The starting design was an 84-residue minibinder, two helices joined by a loop, modelled against a bacterial restriction endonuclease of the Eco47II family.

Target sequence: MRDYQLGFIDNQTIFDHVRQTVELYRTHISLREFNKNIIDPIKLTFDAKVYGKTLDEIIESESIRQIDKTNTNHIGYFHQNLFRYAGNGWEVPETGFDVVNEERHIFAYMVDFKNVPLYKLSRLQLQMNNKLLHDNESRCYIIDINNAGTFDDEWVMSNDDCALAHPRLRIASIKSFYDIVFGENSYDKLCKALPCILEDIA

Starting design: GELEMIEKNILEELRRFRRFLRKLYGIKREVETGEFRLFDGSALTEDEAKRALGYVNEEIAEVEGDIAQLEQMLKEERERIRAQ

Backbone model:
């Protein structure tokens, strides 16, 4: 087996994980055709009124969401399930936060911002503030799974004249969260290794 | 401090969720009075109105639960502030 030089995960584990993800993409294409959604005009009208959108906007948003949601779900699950191998207190619970480290007091939601409804974000922030209230050492993260930039910032959710803000209420890129979970440069090392891993799977 | 920042966040979230709840009740009234219109301008049939009420009532219940949770969080936060 080729040495992928990752350091934070053994070669067989990452090979198997990437292979399983590739198989899910193949299965996803079949399941998407099988699970074609029936558009409910009542649900569309309801959602348009709730979110203040036109018919064209809600139809376009829903069409993009159906395509992106399935692909993004697999990518999100790739990262999330890979974190199960991190050790050092990292866990992926079945309910609640998506990724946690109780010993380090880190609690994260992994979010596809292209597809998340606005009031869903508010409900996530409610749960994050609840954690901040009950654990004064906690840091609560919302992770942009589609952003490979470098940022770990206070998550400021402005609306009207007020901003929800707290130093322990965070927003980070997936790349920056890899640094927190696996260590410095782990995301870039994985990205550099992926072509070699994919070649070996073929 | 941080305790007061959490209290401010809870109060703002309460304001936002309560505003959303009022919007949901407005939509519910439109269904109940027969004013709710599909995009083609048509009114709902009796069965369609039942489905629309199902959607809005389900969302109302969730938002009411969220507001109740925020109210409890506010009470707890104010107790922590008083104790410091």
């Amino acid at each position: 087996m080729r040495d992928y030089q990752l350091g934070f995960i053994d070669n067989q584990t990452i090979f198997d994980h990437v292979r399983q993800t590739v198989e899910l993409y193949r299965t996803h294409i079949s399941l998407r055709e099988f699970n074609k959604n029936i558009i409910d005009p009542i649900k569309l009208t309801f959602d348009a009124k709730v979110y203040g959108k036109t018919l064209d906007e809600i139809i376009e948003s829903e069409s993009i969401r159906q395509i992106d949601k399935t692909n993004t779900n697999h990518i999100g699950y790739f990262h999330q399930n890979l974190f199960r191998y991190a050790g050092n207190g990292w866990e992926v619970p079945e309910t609640g936060f998506d990724v946690v480290n109780e010993e380090r007091h880190i609690f994260a939601y992994m979010v596809d911002f292209k597809n998340v409804p606005l009031y869903k974000l508010s409900r996530l922030q409610l749960q994050m503030n609840n954690k901040l209230l009950h654990d004064n050492e906690s840091r609560c993260y919302i992770i942009d799974i589609n952003n490979a930039g470098t940022f770990d910032d206070e998550w400021v959710m402005s609306n009207d004249d007020c901003a929800l803000a707290h130093p322990r209420l965070r927003i980070a890129s997936i790349k920056s969260f890899y640094d927190i979970v696996f260590g410095e440069n782990s995301y870039d090392k994985l990205c550099k290794a992926l072509p070699c891993i994919l070649e070996d799977i073929a | 401090g941080e305790l007061e920042m959490i209290e401010k966040n809870i109060l703002e979230e309460l304001r936002r969720f309560r505003r959303f709840l009022r919007k949901l009740y407005g939509i519910k009234r439109e269904v109940e009075t027969g004013e709710f219109r599909l995009f083609d301008g048509s009114a709902l049939t009796e069965d369609e109105a039942k489905r629309a009420l199902g959607y809005v009532n389900e969302e109302i219940a969730e938002v009411e639960g969220d507001i109740a949770q925020l109210e409890q969080m506010l009470k707890e936060e104010r107790e922590r502030i008083r104790a410091q």

All structures and binding outcomes described here came from computation rather than measurement.

The binder's first helix ran from the target loop around L164 and H166, past the target helix bearing L126, to another bearing F46 and V50. The connecting loop laid binder F36, L38 and F39 against this last helix, and the binder's second helix returned past target R123 and L126 to end near L133. Each round made substitutions in the parent sequence, the best design up to that point, and was judged against it.

## Round 1: Q69W

With Q69W, in the second helix, predicted affinity fell sharply. Binder Q69 had rested against target L126 and hydrogen-bonded to Q127. The variant could not be placed reliably on the target, so it is only an inference that the indole was too bulky for this partly polar site.

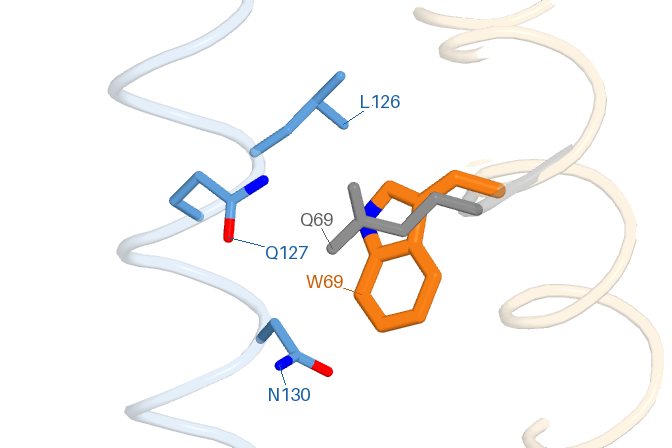
Q69W near target L126, Q127 and N130, with the old side chain in gray, the new one in orange and target residues in blue. Each close-up shows one of several predicted models, with close polar atoms joined by dashes; the discussion ignores those that don't recur across predictions.

## Round 2: E77H

E77H, late in the second helix, was predicted to be beneficial and was carried forward. Both side chains lay against target L133. A largely uncharged ring plausibly made a better neighbor for that leucine than a carboxylate did.

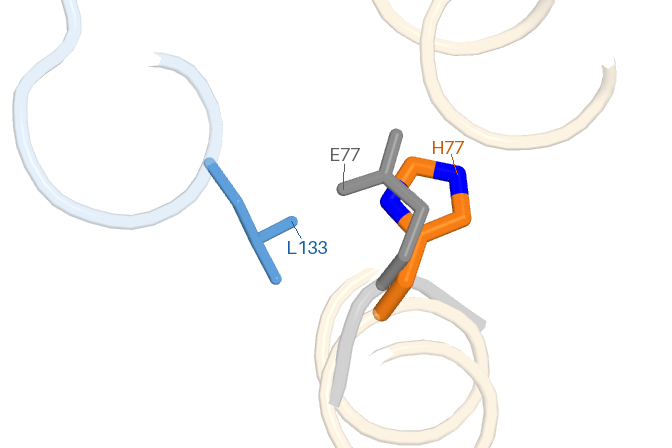
E77H beside target L133.

## Round 3: R80K

R80K, a turn further along, was predicted to be neutral, and the parent sequence stood. Binder R80 had hydrogen-bonded to the backbone of target L133 and to H134. Lysine kept the backbone bond and exchanged H134 for target N136, apparently an even trade.

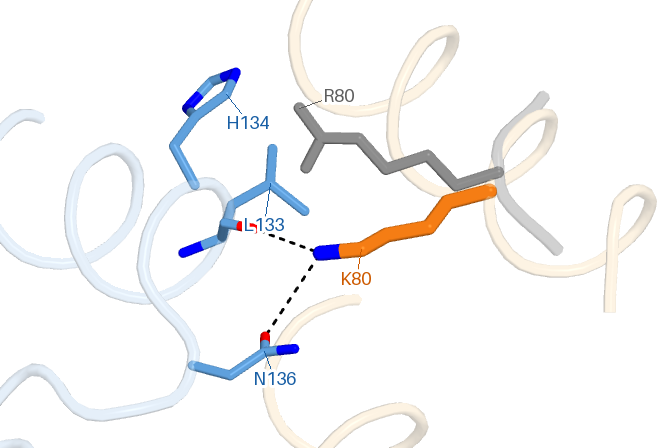
R80K with target L133, H134 and N136.

## Round 4: N9V/K23A/E48R

The N9V/K23A/E48R variant was predicted to bind far worse and was dropped. In the first helix, binder N9 had hydrogen-bonded to target N129 and the A165 backbone, and binder K23 to the backbone of target K49 and V50. Binder E48, in the second helix, had leaned on target I42. Valine and alanine side chains cannot form hydrogen bonds, but with simultaneous changes and no dependable model of the complex, no single substitution could be blamed.

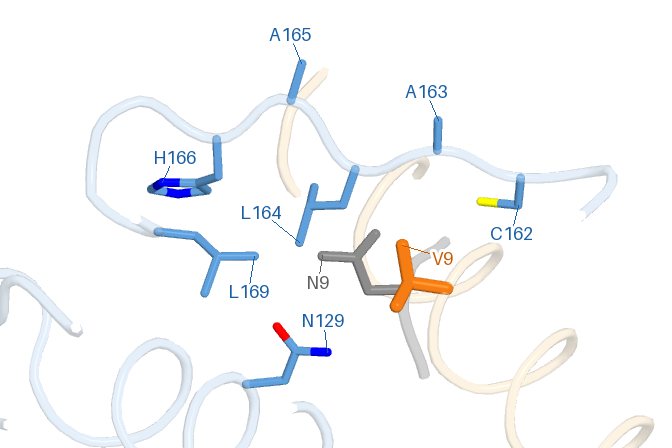
N9V among target N129, L164, A165 and neighboring residues.

## Round 5: M5V/R37L/D66Q

M5V/R37L/D66Q was predicted to be severely damaging and was not kept. Binder M5, in the first helix, had covered target H166 and P167, while R37 in the binder's loop only grazed target T45 and K49. Binder D66, in the second helix, had a hydrogen bond to target Y119 and a salt bridge to R123. The variant found no convincing bound arrangement, which left the cause unresolved.

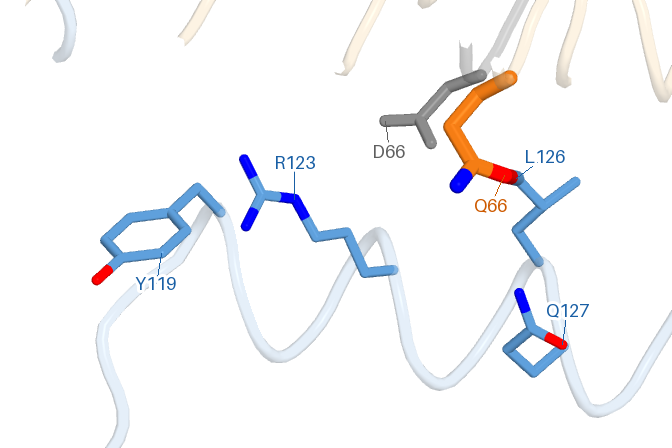
D66Q with target Y119, R123, L126 and Q127.

## Round 6: E2D

Predicted affinity held about level with E2D, at the start of the first helix, so the parent sequence was retained. Aspartate preserved the salt bridge to target R168 and hydrogen-bonded to target H166, against which glutamate had simply packed. Either acid seemed able to serve here.

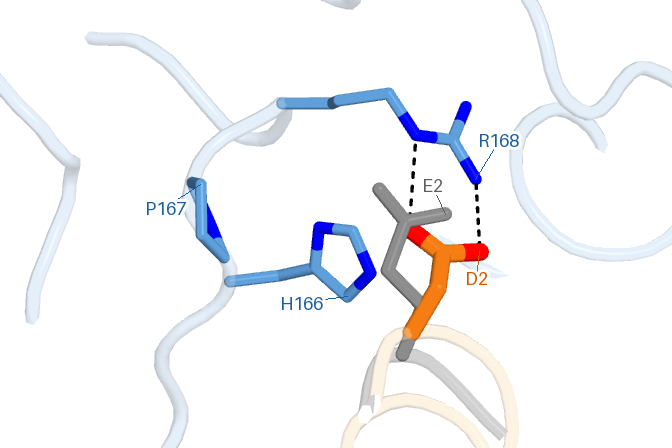
E2D beside target H166, P167 and R168.

## Round 7: F17I

F17I, midway along the first helix, was predicted to be strongly deleterious and was discarded. The ring of binder F17 had sat among target Y119, S122, R123 and L126. No trustworthy placement emerged with isoleucine, whose shorter, branched side chain probably could not fill the same space.

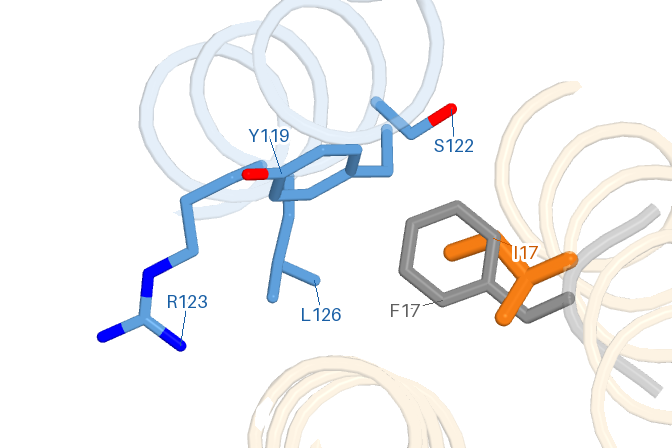
F17I among target Y119, S122, R123 and L126.

## Round 8: E13L

Predicted affinity rose with E13L, in the first helix, and the variant became the parent sequence. Binder E13 had hydrogen-bonded to target N129 and the L126 backbone while lying against L126 and L164. Leucine gave up those bonds, stayed against both target leucines and also touched target S122 and Q125. The likely explanation is that the hydrogen bonds had not repaid the cost of holding a charge between nonpolar side chains.

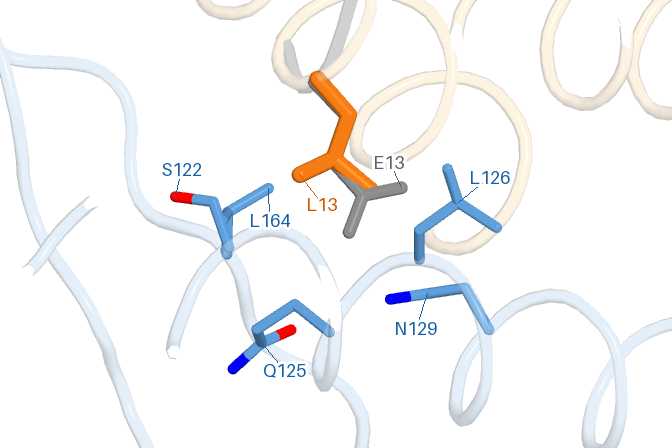
E13L with target S122, Q125, L126, N129 and L164.

## Round 9: E2D/H77V/R80K

The combination E2D/H77V/R80K, near the binder's two ends, was predicted to bind better, and all three substitutions were carried forward. Binder D2 again engaged target H166 and R168, V77 replaced histidine against target L133, and K80 kept the bond to that leucine's backbone. Elsewhere, binder E62 gained a salt bridge to target K120, and binder F39 lost touch with target I58.

E2D and R80K had each looked neutral alone, which hints that valine suited L133. However, H77V was never isolated and the parent sequence had since changed, so the credit stays with the set.

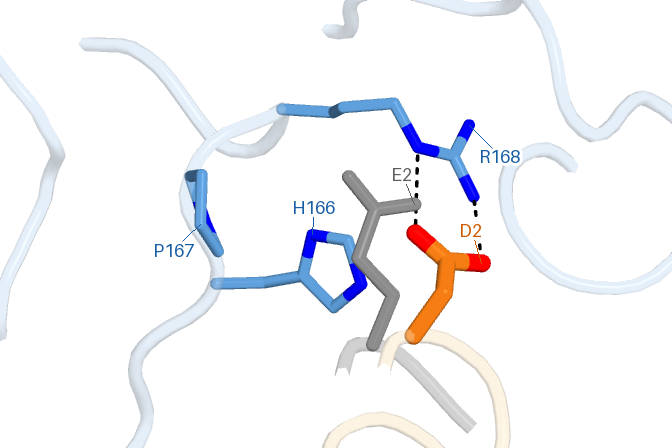
E2D with target H166, P167 and R168.

## Round 10: E30D

E30D, late in the first helix, was predicted to be tolerated, with no gain, and was not adopted. Binder E30 had formed a salt bridge with target K49, whereas the shorter aspartate made no lasting contact. That ion pair presumably contributed little.

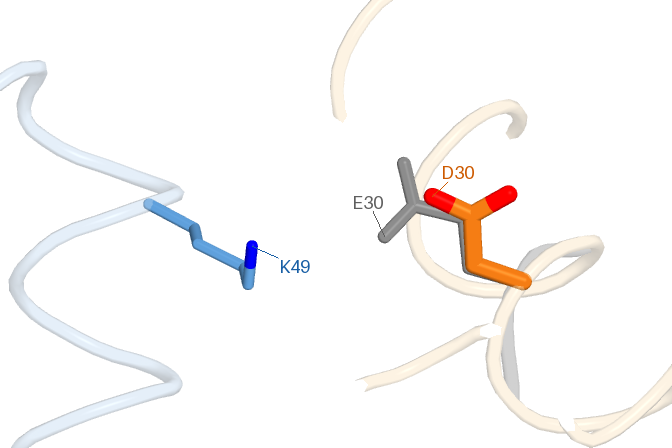
E30D near target K49.

## Round 11: V63A

V63A, in the second helix, left predicted affinity about where it was, and the parent sequence kept its valine. Binder V63 had packed against target Y119; alanine merely brushed R123, while binder F39 regained target I58. The valine's contact appeared to be either minor or compensated.

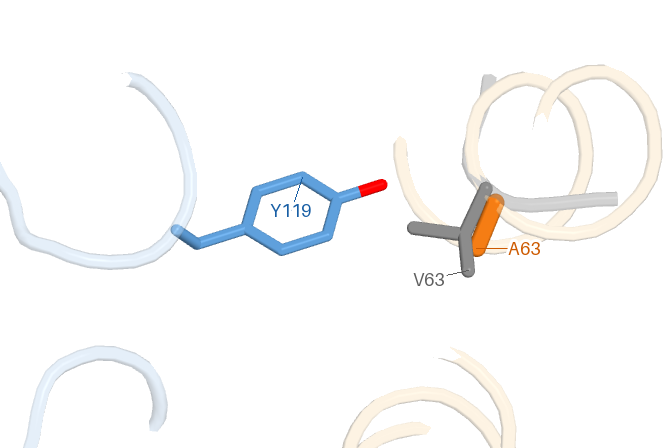
V63A near target Y119.

## Round 12: D66L

The prediction for D66L, in the second helix, was neutral, so it was not retained. Leucine still lay against target R123 and L126, without aspartate's salt bridge to R123 or hydrogen bond to Y119. Binder E59 picked up a bond to target Y119 and binder F39 reached I58, while binder F17 and E62 lost target L126 and K120, respectively. The charge at position 66 thus looked dispensable, making its removal alone an unlikely explanation for round 5.

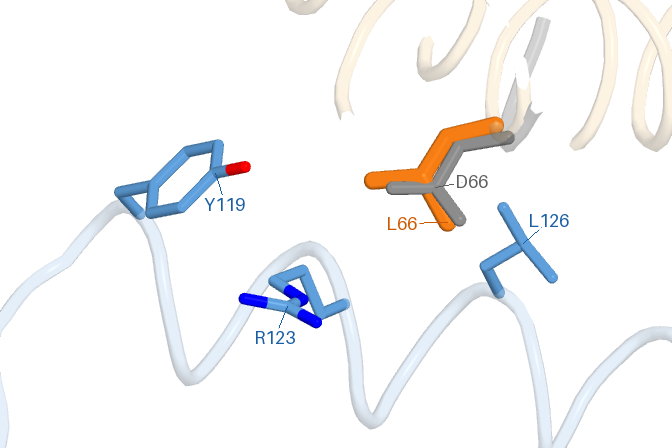
D66L with target Y119, R123 and L126.

## Round 13: L38Q

In the binder's loop, L38Q was predicted to bind about as well as the parent sequence, which stayed in place. Glutamine rested on target I42 as leucine had, suggesting that its methylene groups offered enough nonpolar surface.

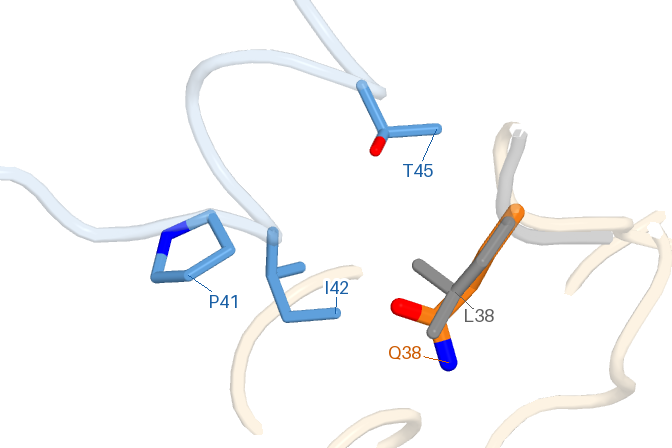
L38Q beside target P41, I42 and T45.

## Round 14: I27R

I27R, in the first helix, was predicted to be tolerated but not advantageous, and was left out. Binder I27 had contacted target F46, K49 and V50, of which arginine kept only F46. Binder K23 lost some of its hold on target K49 and V50, binder F36 shifted from target K49 to F46, and binder Y55 added packing against target D40. These adjustments may have roughly cancelled.

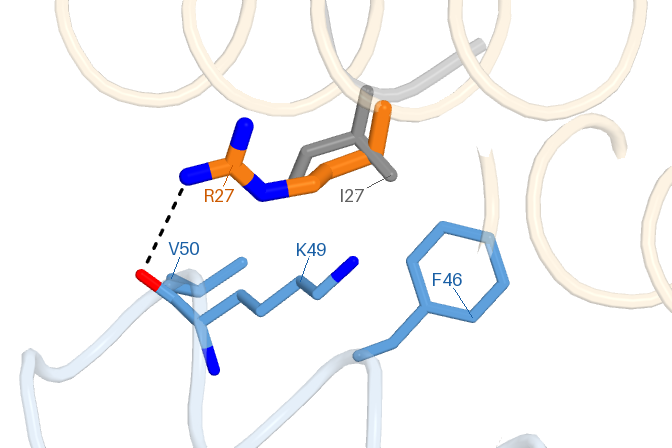
I27R with target F46, K49 and V50.

## Round 15: E12R/K23L/R37L

Predicted affinity was essentially unchanged by E12R/K23L/R37L, in the first helix and loop, and the set was not adopted. Binder E12 had lain against target C162 and L164; arginine lay against A163 and L164 and bonded to the A163 backbone. Binder L23 stayed on target V50 without lysine's hydrogen bonds, and binder L37 only skimmed target T45. Binder R16, F36 and F39 gained contacts, while F17, E62 and V63 lost some. By inference, neither losing the K23 bonds nor introducing R37L readily accounted for rounds 4 and 5.

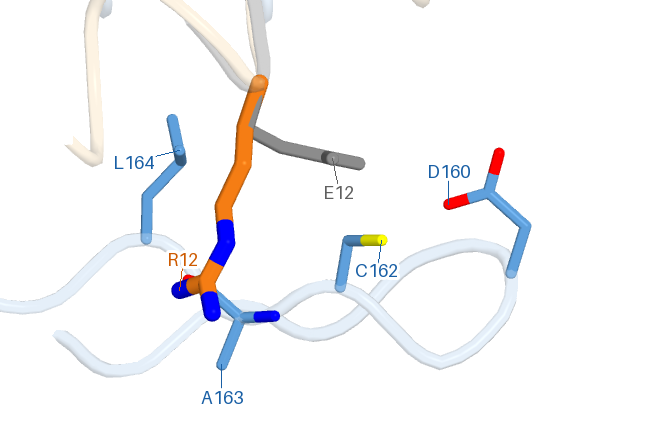
E12R beside target D160, C162, A163 and L164.

## The best design and what the target wants

The best design came from round 9 and differed from the start by E2D/E13L/E77V/R80K. It was predicted to bind far better than the starting design, with a confidently modelled interface.

Final sequence: GDLEMIEKNILELLRRFRRFLRKLYGIKREVETGEFRLFDGSALTEDEAKRALGYVNEEIAEVEGDIAQLEQMLKEVREKIRAQ

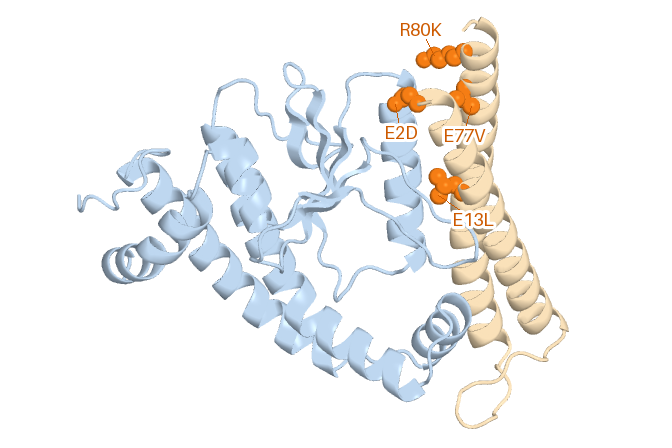
The final complex, with the target in pale blue, the binder in pale orange and side chains that differ from the start as orange spheres.

The predictions favor nonpolar side chains against the target's leucines: leucine at binder position 13, between target L126 and L164, and phenylalanine at 17, against the target helix from Y119 to L126. Facing target L133, position 77 did better as histidine than as glutamate, and the best design had valine there, along with D2 and K80. The modelled interface also drew on binder F20, F36, F39 and Y55, though these were never varied.

The predictions argue against glutamate at 13 or 77, isoleucine at 17, and tryptophan in place of glutamine at 69. Keeping binder M5 and the hydrogen-bonding N9 is prudent, although each was changed only within a damaging combination. Binder positions 2, 27, 30, 38, 63, 66 and 80 each accepted an alternative, and the salt bridges from 30 and 66 could be given up at little predicted cost.